# Side-chain swaps in a nanobody against ribosomal protein uL29

The target was large ribosomal subunit protein uL29 from unclassified Chloroflexota.

Target sequence: MARKSKQRVDELRGLSDQDLAKELEETYRQIFTARLQLSTRQLANTSLARQTRRQLARIKTIQRERELAALHQAAAGDES

Starting nanobody, numbered sequentially along the chain: QVQLVESGGGLAQAGGSLRLSCAASGRTDSIRTMAWFRQPPGKEREFVAAGRWDGSKTYYADSVKGRFTISRDNAKNTVYLQMNSLKPEDTAVYYCAATRFLTLTQEELYLYWGQGTQVTVSS

Structure prediction before any mutation:
């Protein structure tokens, strides 16, 4: 079990919604850059490409969790 | 493109202090995080310290916490590492790194790297 993976998730969970959206944007930009390098047959950093895709998955999961939590809070407030 | 230039390395005795500087130049407007990494002789490169460009957060490896301090001067686009209470195990090539990501510790997401400066701590 890699402690670094938990640390990476914990870093992302500490970001505000605005900062997480900025991190997502940069993650997409880096994925595009890696795709371009492969299509032009340039030497690509496969470790960076892999870690960037893993980062995308982490960010999307956290955003979904926050979206669901916000919906539950709104529903609870309406019941009173 | 961003260029990073480290300075301030050298020889110190155990218990002594050194201050490293990292000047950033080029298109620095998108940098969000700067960090120091080090590579001890015969070992893999390891994280030392990082700070958000806006000053909102810093983070230190456990091995340097309380002894090293990262700081910055945004007017000069420069990051510093103040190293106090130096130990022989702090001997390494120290690298400055920068990224457009907000990550602090994930080495693979640091996009720009300096050439490194040697720090040697004798007992």
């Amino acid at each position: 079990m890699a402690r670094k993976s938990k640390q990476r998730v914990d870093e992302l969970r500490g970001l505000s919604d605005q900062d997480l959206a900025k991190e997502l944007e940069e993650t997409y930009r880096q994925i595009f850059t890696a795709r371009l390098q492969l299509s032009t047959r340039q030497l690509a950093n496969t470790s960076l490409a892999r870690q960037t895709r893993r980062q995308l998955a982490r960010i999307k999961t956290i955003q979904r969790e926050r979206e669901l939590a916000a919906l539950h809070q709104a529903a609870a407030g309406d019941e009173s | 493109q961003v260029q990073l230039v480290e300075s301030g390395g050298g020889l110190a005795q155990a218990g002594g202090s050194l201050r490293l500087s990292c000047a950033a130049s080029g298109r620095t407007d998108s940098i969000r995080t700067m960090a120091w990494f080090r590579q001890p002789p015969g070992k893999e490169r390891e994280f030392v310290a990082a700070g958000r460009w806006d000053g909102s957060k810093t983070y230190y490896a456990d091995s340097v916490k309380g002894r090293f301090t990262i700081s910055r001067d945004n007017a000069k686009n420069t990051v510093y590492l103040q190293m106090n209470s130096l130990k022989p195990e702090d001997t390494a090539v120290y690298y400055c790194a920068a990224t457009r990501f907000l990550t602090l510790t994930q080495e693979e997401l640091y996009l720009y790297w300096g050439q490194g400066t040697q720090v040697t701590v004798s007992s």

Every structure and outcome here came from computer prediction, not from an experiment.

## Trial 1: F101→Y, Q106→N and L111→F

The starting nanobody served as the reference. In its CDR3 loop, F101 lay against target E23, E26, T27 and Q30, Q106 rested on target R8, and L111 grazed Q30. Swapping all three made no appreciable difference in silico, and the reference stayed. Y101 kept the same neighbors, N106 added a hydrogen bond to R8, and F111 settled against Q30. Gains and losses may have canceled.

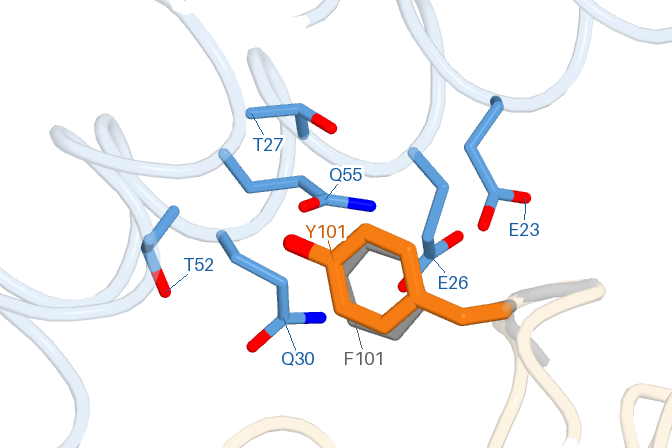
F101→Y near target E23, E26, T27 and Q30, with the old side chain gray, the new one orange and target residues blue. Throughout, dashed lines are the polar contacts of just the one model drawn; the description keeps to bonds found in a majority of the models.

## Trial 2: R100→L and T105→N

Binder R100 formed a salt bridge with target E26 but sat near the similarly positive R29. Binder T105 hydrogen-bonded to target E11 through backbone and side chain. The calculation disfavored the pair, which was dropped. The nanobody could not be placed reliably, so neither swap could be singled out.

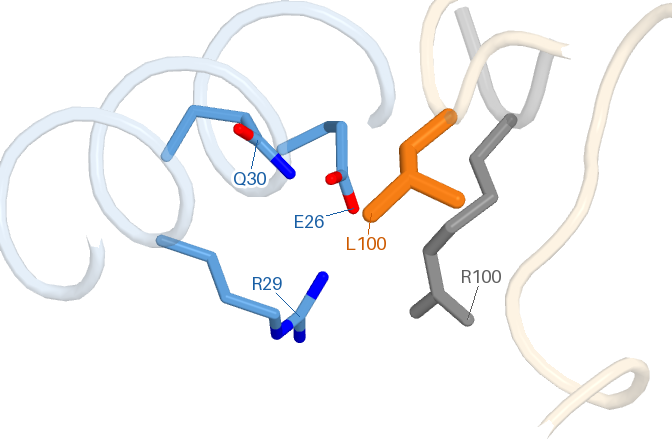
R100→L with target E26, R29 and Q30.

## Trial 3: R100→T, E108→D and L111→Q

Besides R100 at target E26 and L111 at the edge of Q30, this trial changed E108, which paired with target R8 and touched Q51. The trio was predicted to improve binding and became the reference.

T100 hydrogen-bonded to E26, and D108 preserved the glutamate's contacts. Q111 hydrogen-bonded to Q30 and leaned on target L48. Removing a positive charge near R29 and giving Q30 a polar partner may both have helped, though neither was tested alone.

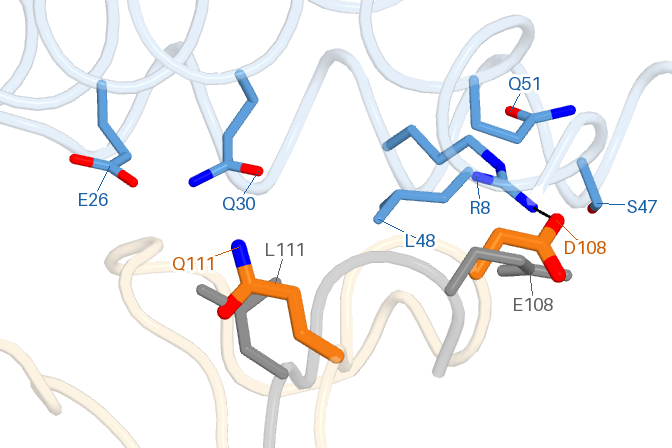
E108→D and L111→Q with target R8, Q30, L48 and Q51.

## Trial 4: F101→Y

This time only binder F101 changed, its ring lying on target E23, E26, T27 and Q30. Tyrosine underperformed badly in silico and was discarded. It gained a hydrogen bond to target T52, but binder Q106 lost one to E11 and Q111 lost one to Q30. Accommodating the hydroxyl may have disturbed the loop, a cost perhaps absent or masked among the different neighbors of trial 1.

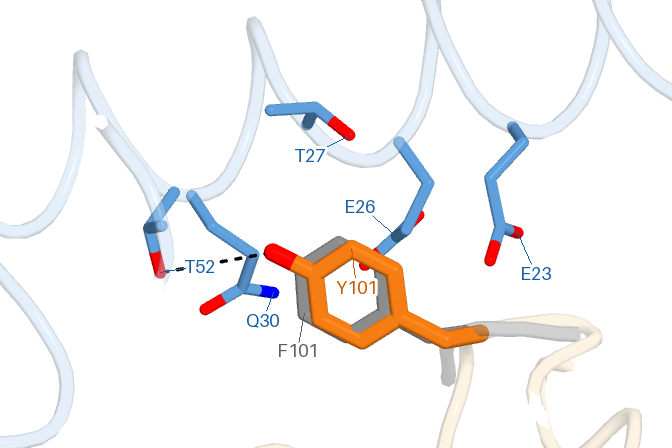
F101→Y with target E23, E26, T27, Q30 and T52.

## Trial 5: F101→V and L109→I

Binder F101 covered the same helical patch, while L109 rested on target Q51 and Q55. The two swaps were computed to be strongly unfavorable, and the reference stood. No dependable model of the complex emerged. Valine probably could not fill the ring's space, although isoleucine may have contributed.

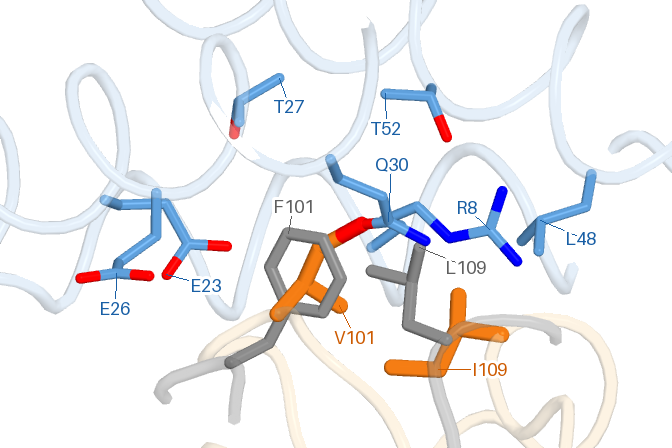
F101→V and L109→I with target E23, E26, T27, Q30 and T52.

## Trial 6: R32→H and D108→W

In CDR1, R32 only brushed target K22 and E26, whereas binder D108 held a salt bridge to R8 and touched Q51. These swaps were predicted to impair binding severely and were set aside.

H32 made no lasting contact. W108 spread over target R8, L48, Q51, T52 and Q55, but the salt bridge vanished, the nanobody shifted, and binder L102, L109 and Q111 lost contacts. The bulky ring plausibly displaced the loop, though its effect was not separated from the histidine's.

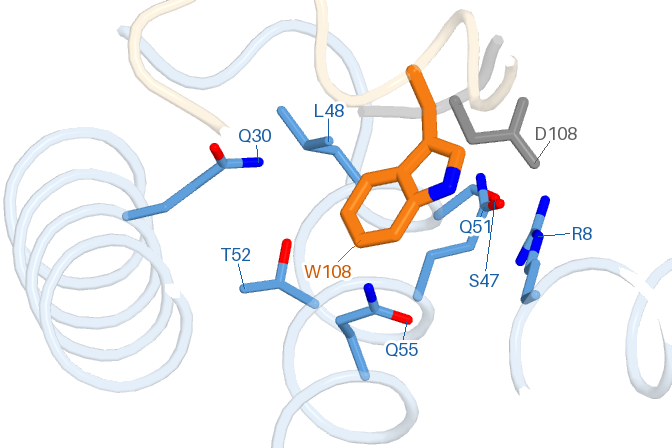
D108→W with target R8, L48, Q51, T52 and Q55.

## Trial 7: T103→E

Binder T103 hydrogen-bonded to target E11 and, through its backbone, to E23. The calculation heavily disfavored glutamate, so threonine stayed. The complex was too uncertain to read contacts from, but a longer, negative side chain between two acidic residues would likely be repelled.

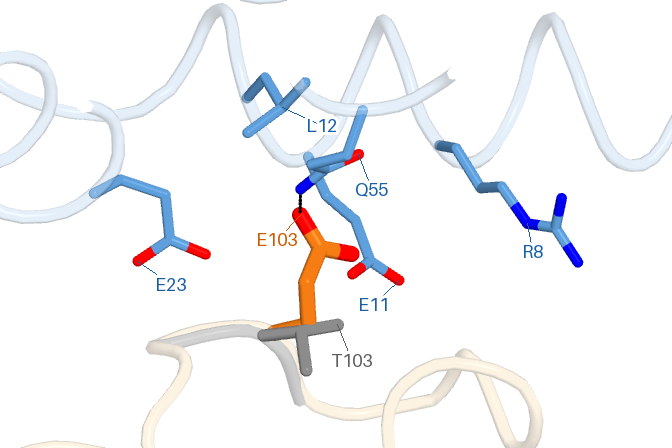
T103→E with target R8, E11 and E23.

## Trial 8: T103→Y

The same link between target E11 and E23 was replaced with tyrosine. This variant also underperformed by a wide margin in silico and was not kept. Y103 lay against target R8, E11 and L12, but threonine's hydrogen bonds disappeared, as did binder L104's backbone bond to E11. With both an acid and a ring disfavored, the site seemed to need something small and polar.

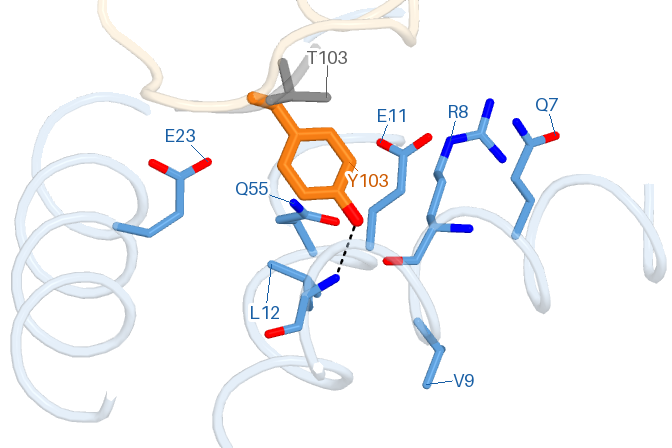
T103→Y with target R8, E11, L12 and E23.

## Trial 9: Q106→D and D108→E

Binder Q106 hydrogen-bonded to target R8 and E11, and D108 paired with R8. Predicted binding was essentially unchanged, leaving the reference in place. Both new acids formed salt bridges with R8. The extra charge pair may merely have offset glutamine's lost hydrogen bonds.

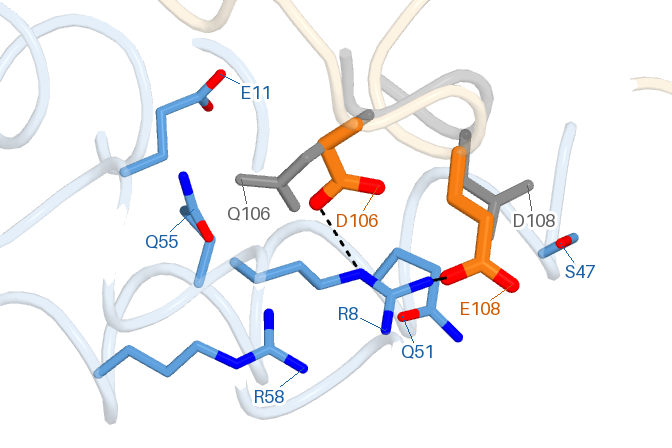
Q106→D and D108→E with target R8, E11 and Q51.

## Trial 10: W53→R and D108→E

W53, in CDR2, had no persistent contact with the target, while binder D108 engaged R8 and Q51. Together the swaps outperformed the reference in silico, and both were carried forward.

R53 also made no stable contact, and E108 kept aspartate's partners. Elsewhere, binder R32 gained a salt bridge to target E26, while coming near R29. The benefit may have been indirect, since the swapped residues' own contacts did not explain it.

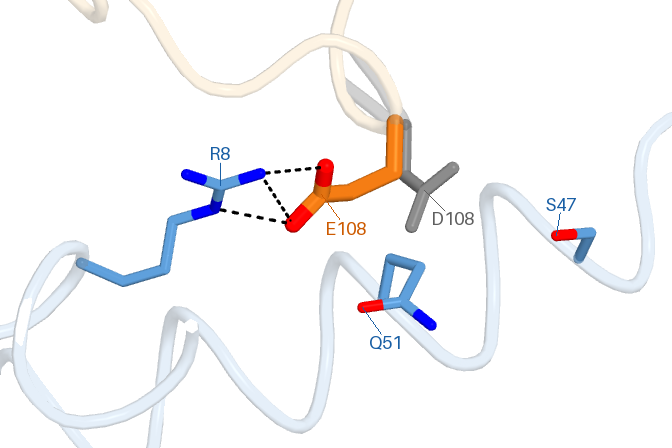
D108→E with target R8, S47 and Q51.

## Trial 11: L102→Y

Binder L102 rested on target D19, with its backbone hydrogen-bonded to E23. Tyrosine was computed to be unfavorable, and leucine remained. Y102 kept the backbone bond but lay against target K22 and E23 instead of D19, suggesting that the larger ring fitted leucine's spot poorly.

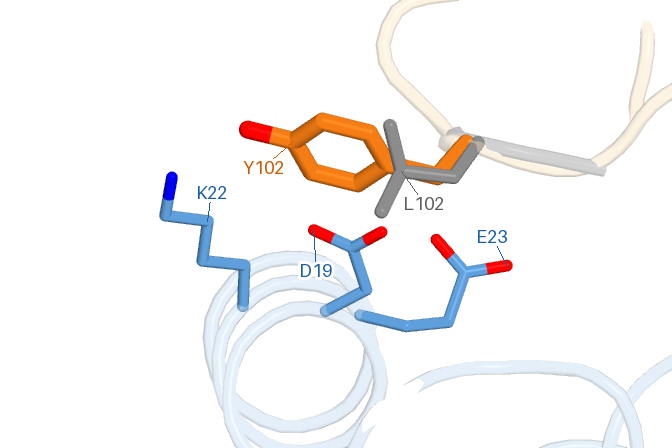
L102→Y with target D19, K22 and E23.

## Trial 12: R32→H, L104→Y and Q106→L

Binder R32 now paired with target E26, L104's backbone bonded to E11, and Q106 touched R8 while hydrogen-bonding to Q55. The combination was predicted to impair binding and was abandoned.

H32 lost the salt bridge, Y104 added contact with E11, and L106 touched R8 and Q51 without hydrogen bonding. Binder T103 traded its bond to E11 for others to E23 and Q55. The lost polar contacts may have outweighed the gains, but no single swap could be blamed.

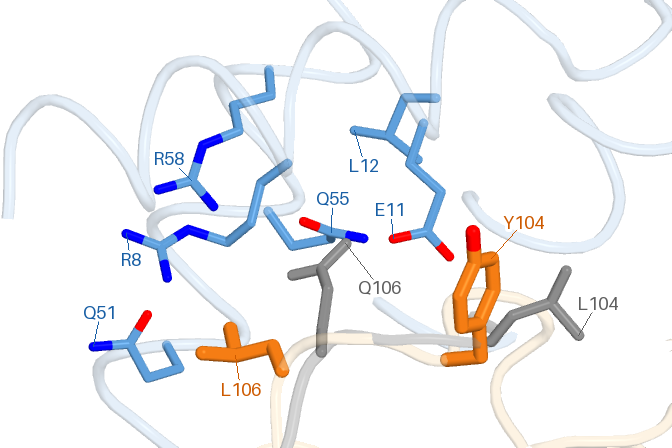
Q106→L and L104→Y with target R8, E11, Q51 and Q55.

## Trial 13: L104→S

Binder L104 held target E11 through a backbone hydrogen bond. Serine was disfavored by the calculation and not adopted. It scarcely reached E11, and binder T103 lost its bond there too, although Q106 gained one to R8. Leucine's bulk may have helped shape the loop.

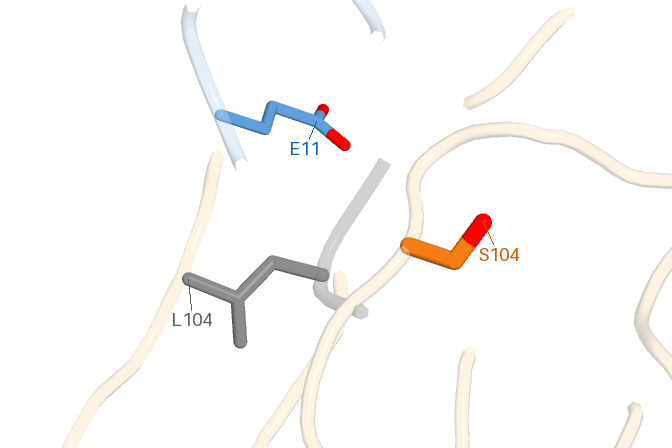
L104→S with target E11.

## Trial 14: L104→R

Arginine took the same position, where leucine's backbone bonded to target E11. The calculation was indifferent, so leucine stayed. R104 lay against E11, while the bonds from binder positions 103 and 104 to that residue were lost, as with serine. A long, positive side chain beside the acid may have compensated where serine could not.

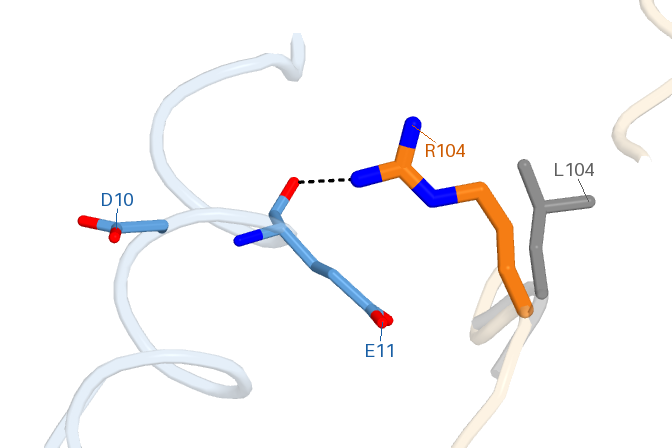
L104→R with target D10 and E11.

## Trial 15: T105→L

Binder T105 bonded to target E11 through both hydroxyl and backbone. Leucine performed about equally in silico, and the reference was retained. L105 kept the backbone bond and nestled against target Q7 and E11, apparently making up for the missing hydroxyl.

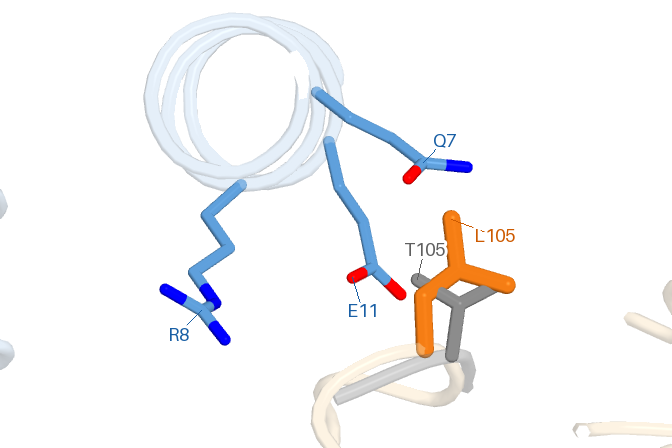
T105→L with target Q7, R8 and E11.

## Trial 16: Q106→N

Binder Q106 rested on target R8 and hydrogen-bonded to Q55. Asparagine was favored by the calculation and entered the reference. N106 stayed against R8 and hydrogen-bonded to it instead of Q55. The shorter amide probably suited R8 better; it had made the same bond in trial 1, where the accompanying swaps may have hidden any benefit.

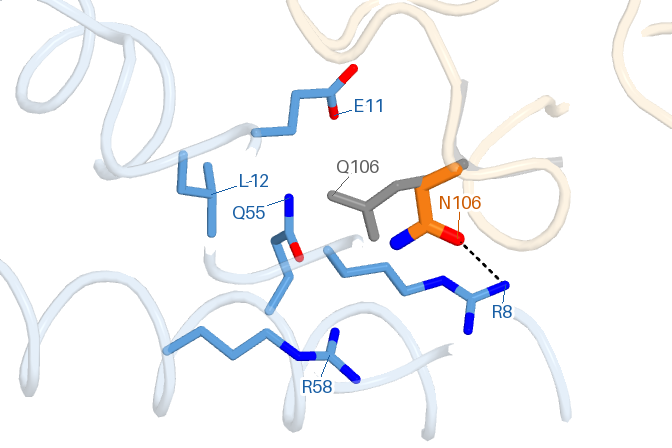
Q106→N with target R8, E11 and Q55.

## The resulting nanobody

The best design carried W53→R, R100→T, Q106→N and L111→Q, with position 108 back at glutamate. It far outperformed the start in silico, and its interface was modeled with confidence.

Final sequence: QVQLVESGGGLAQAGGSLRLSCAASGRTDSIRTMAWFRQPPGKEREFVAAGRRDGSKTYYADSVKGRFTISRDNAKNTVYLQMNSLKPEDTAVYYCAATTFLTLTNEELYQYWGQGTQVTVSS

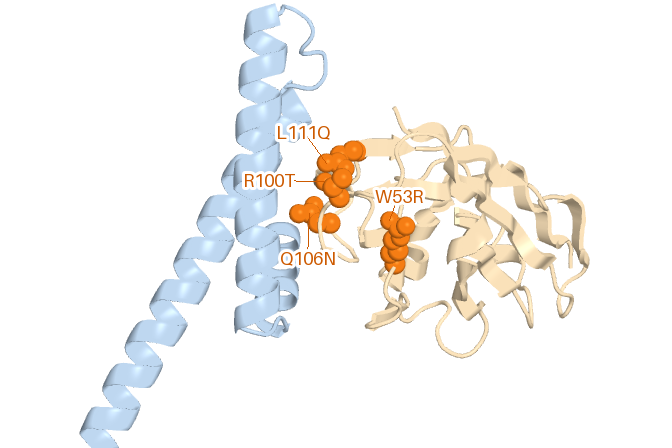
The whole final complex, with the target pale blue, the binder pale orange and side chains differing from the start as orange spheres.

## What this target wants from a binder

The predictions favor an interface carried by CDR3. Its clearest preferences are phenylalanine at 101, against target E23, E26, T27 and Q30, and a small hydroxyl-bearing residue at 103, linking E11 and E23. Leucine suits 102, beside D19, and was retained at 109, against Q51 and Q55. Positions 104 and 105 hold E11 largely through their backbones, and tolerated arginine and leucine respectively.

Around target R8, the calculations favor a short amide at binder 106 and accept either acid at 108. Neutral polar residues at 100 and 111 suit target E26 and Q30, though they were favored only as part of a group, as was R53. Outside CDR3, binder R32 and R52 form modeled salt bridges with target E26 and D19.

The predictions argue against tyrosine at 101, 102 or 103, an acid at 103, and serine at 104. Valine at 101, tryptophan at 108 and histidine at 32 are also suspect, although they were tried only in combinations. Added contacts from a bulkier side chain were generally no predicted gain when existing hydrogen bonds or salt bridges were lost.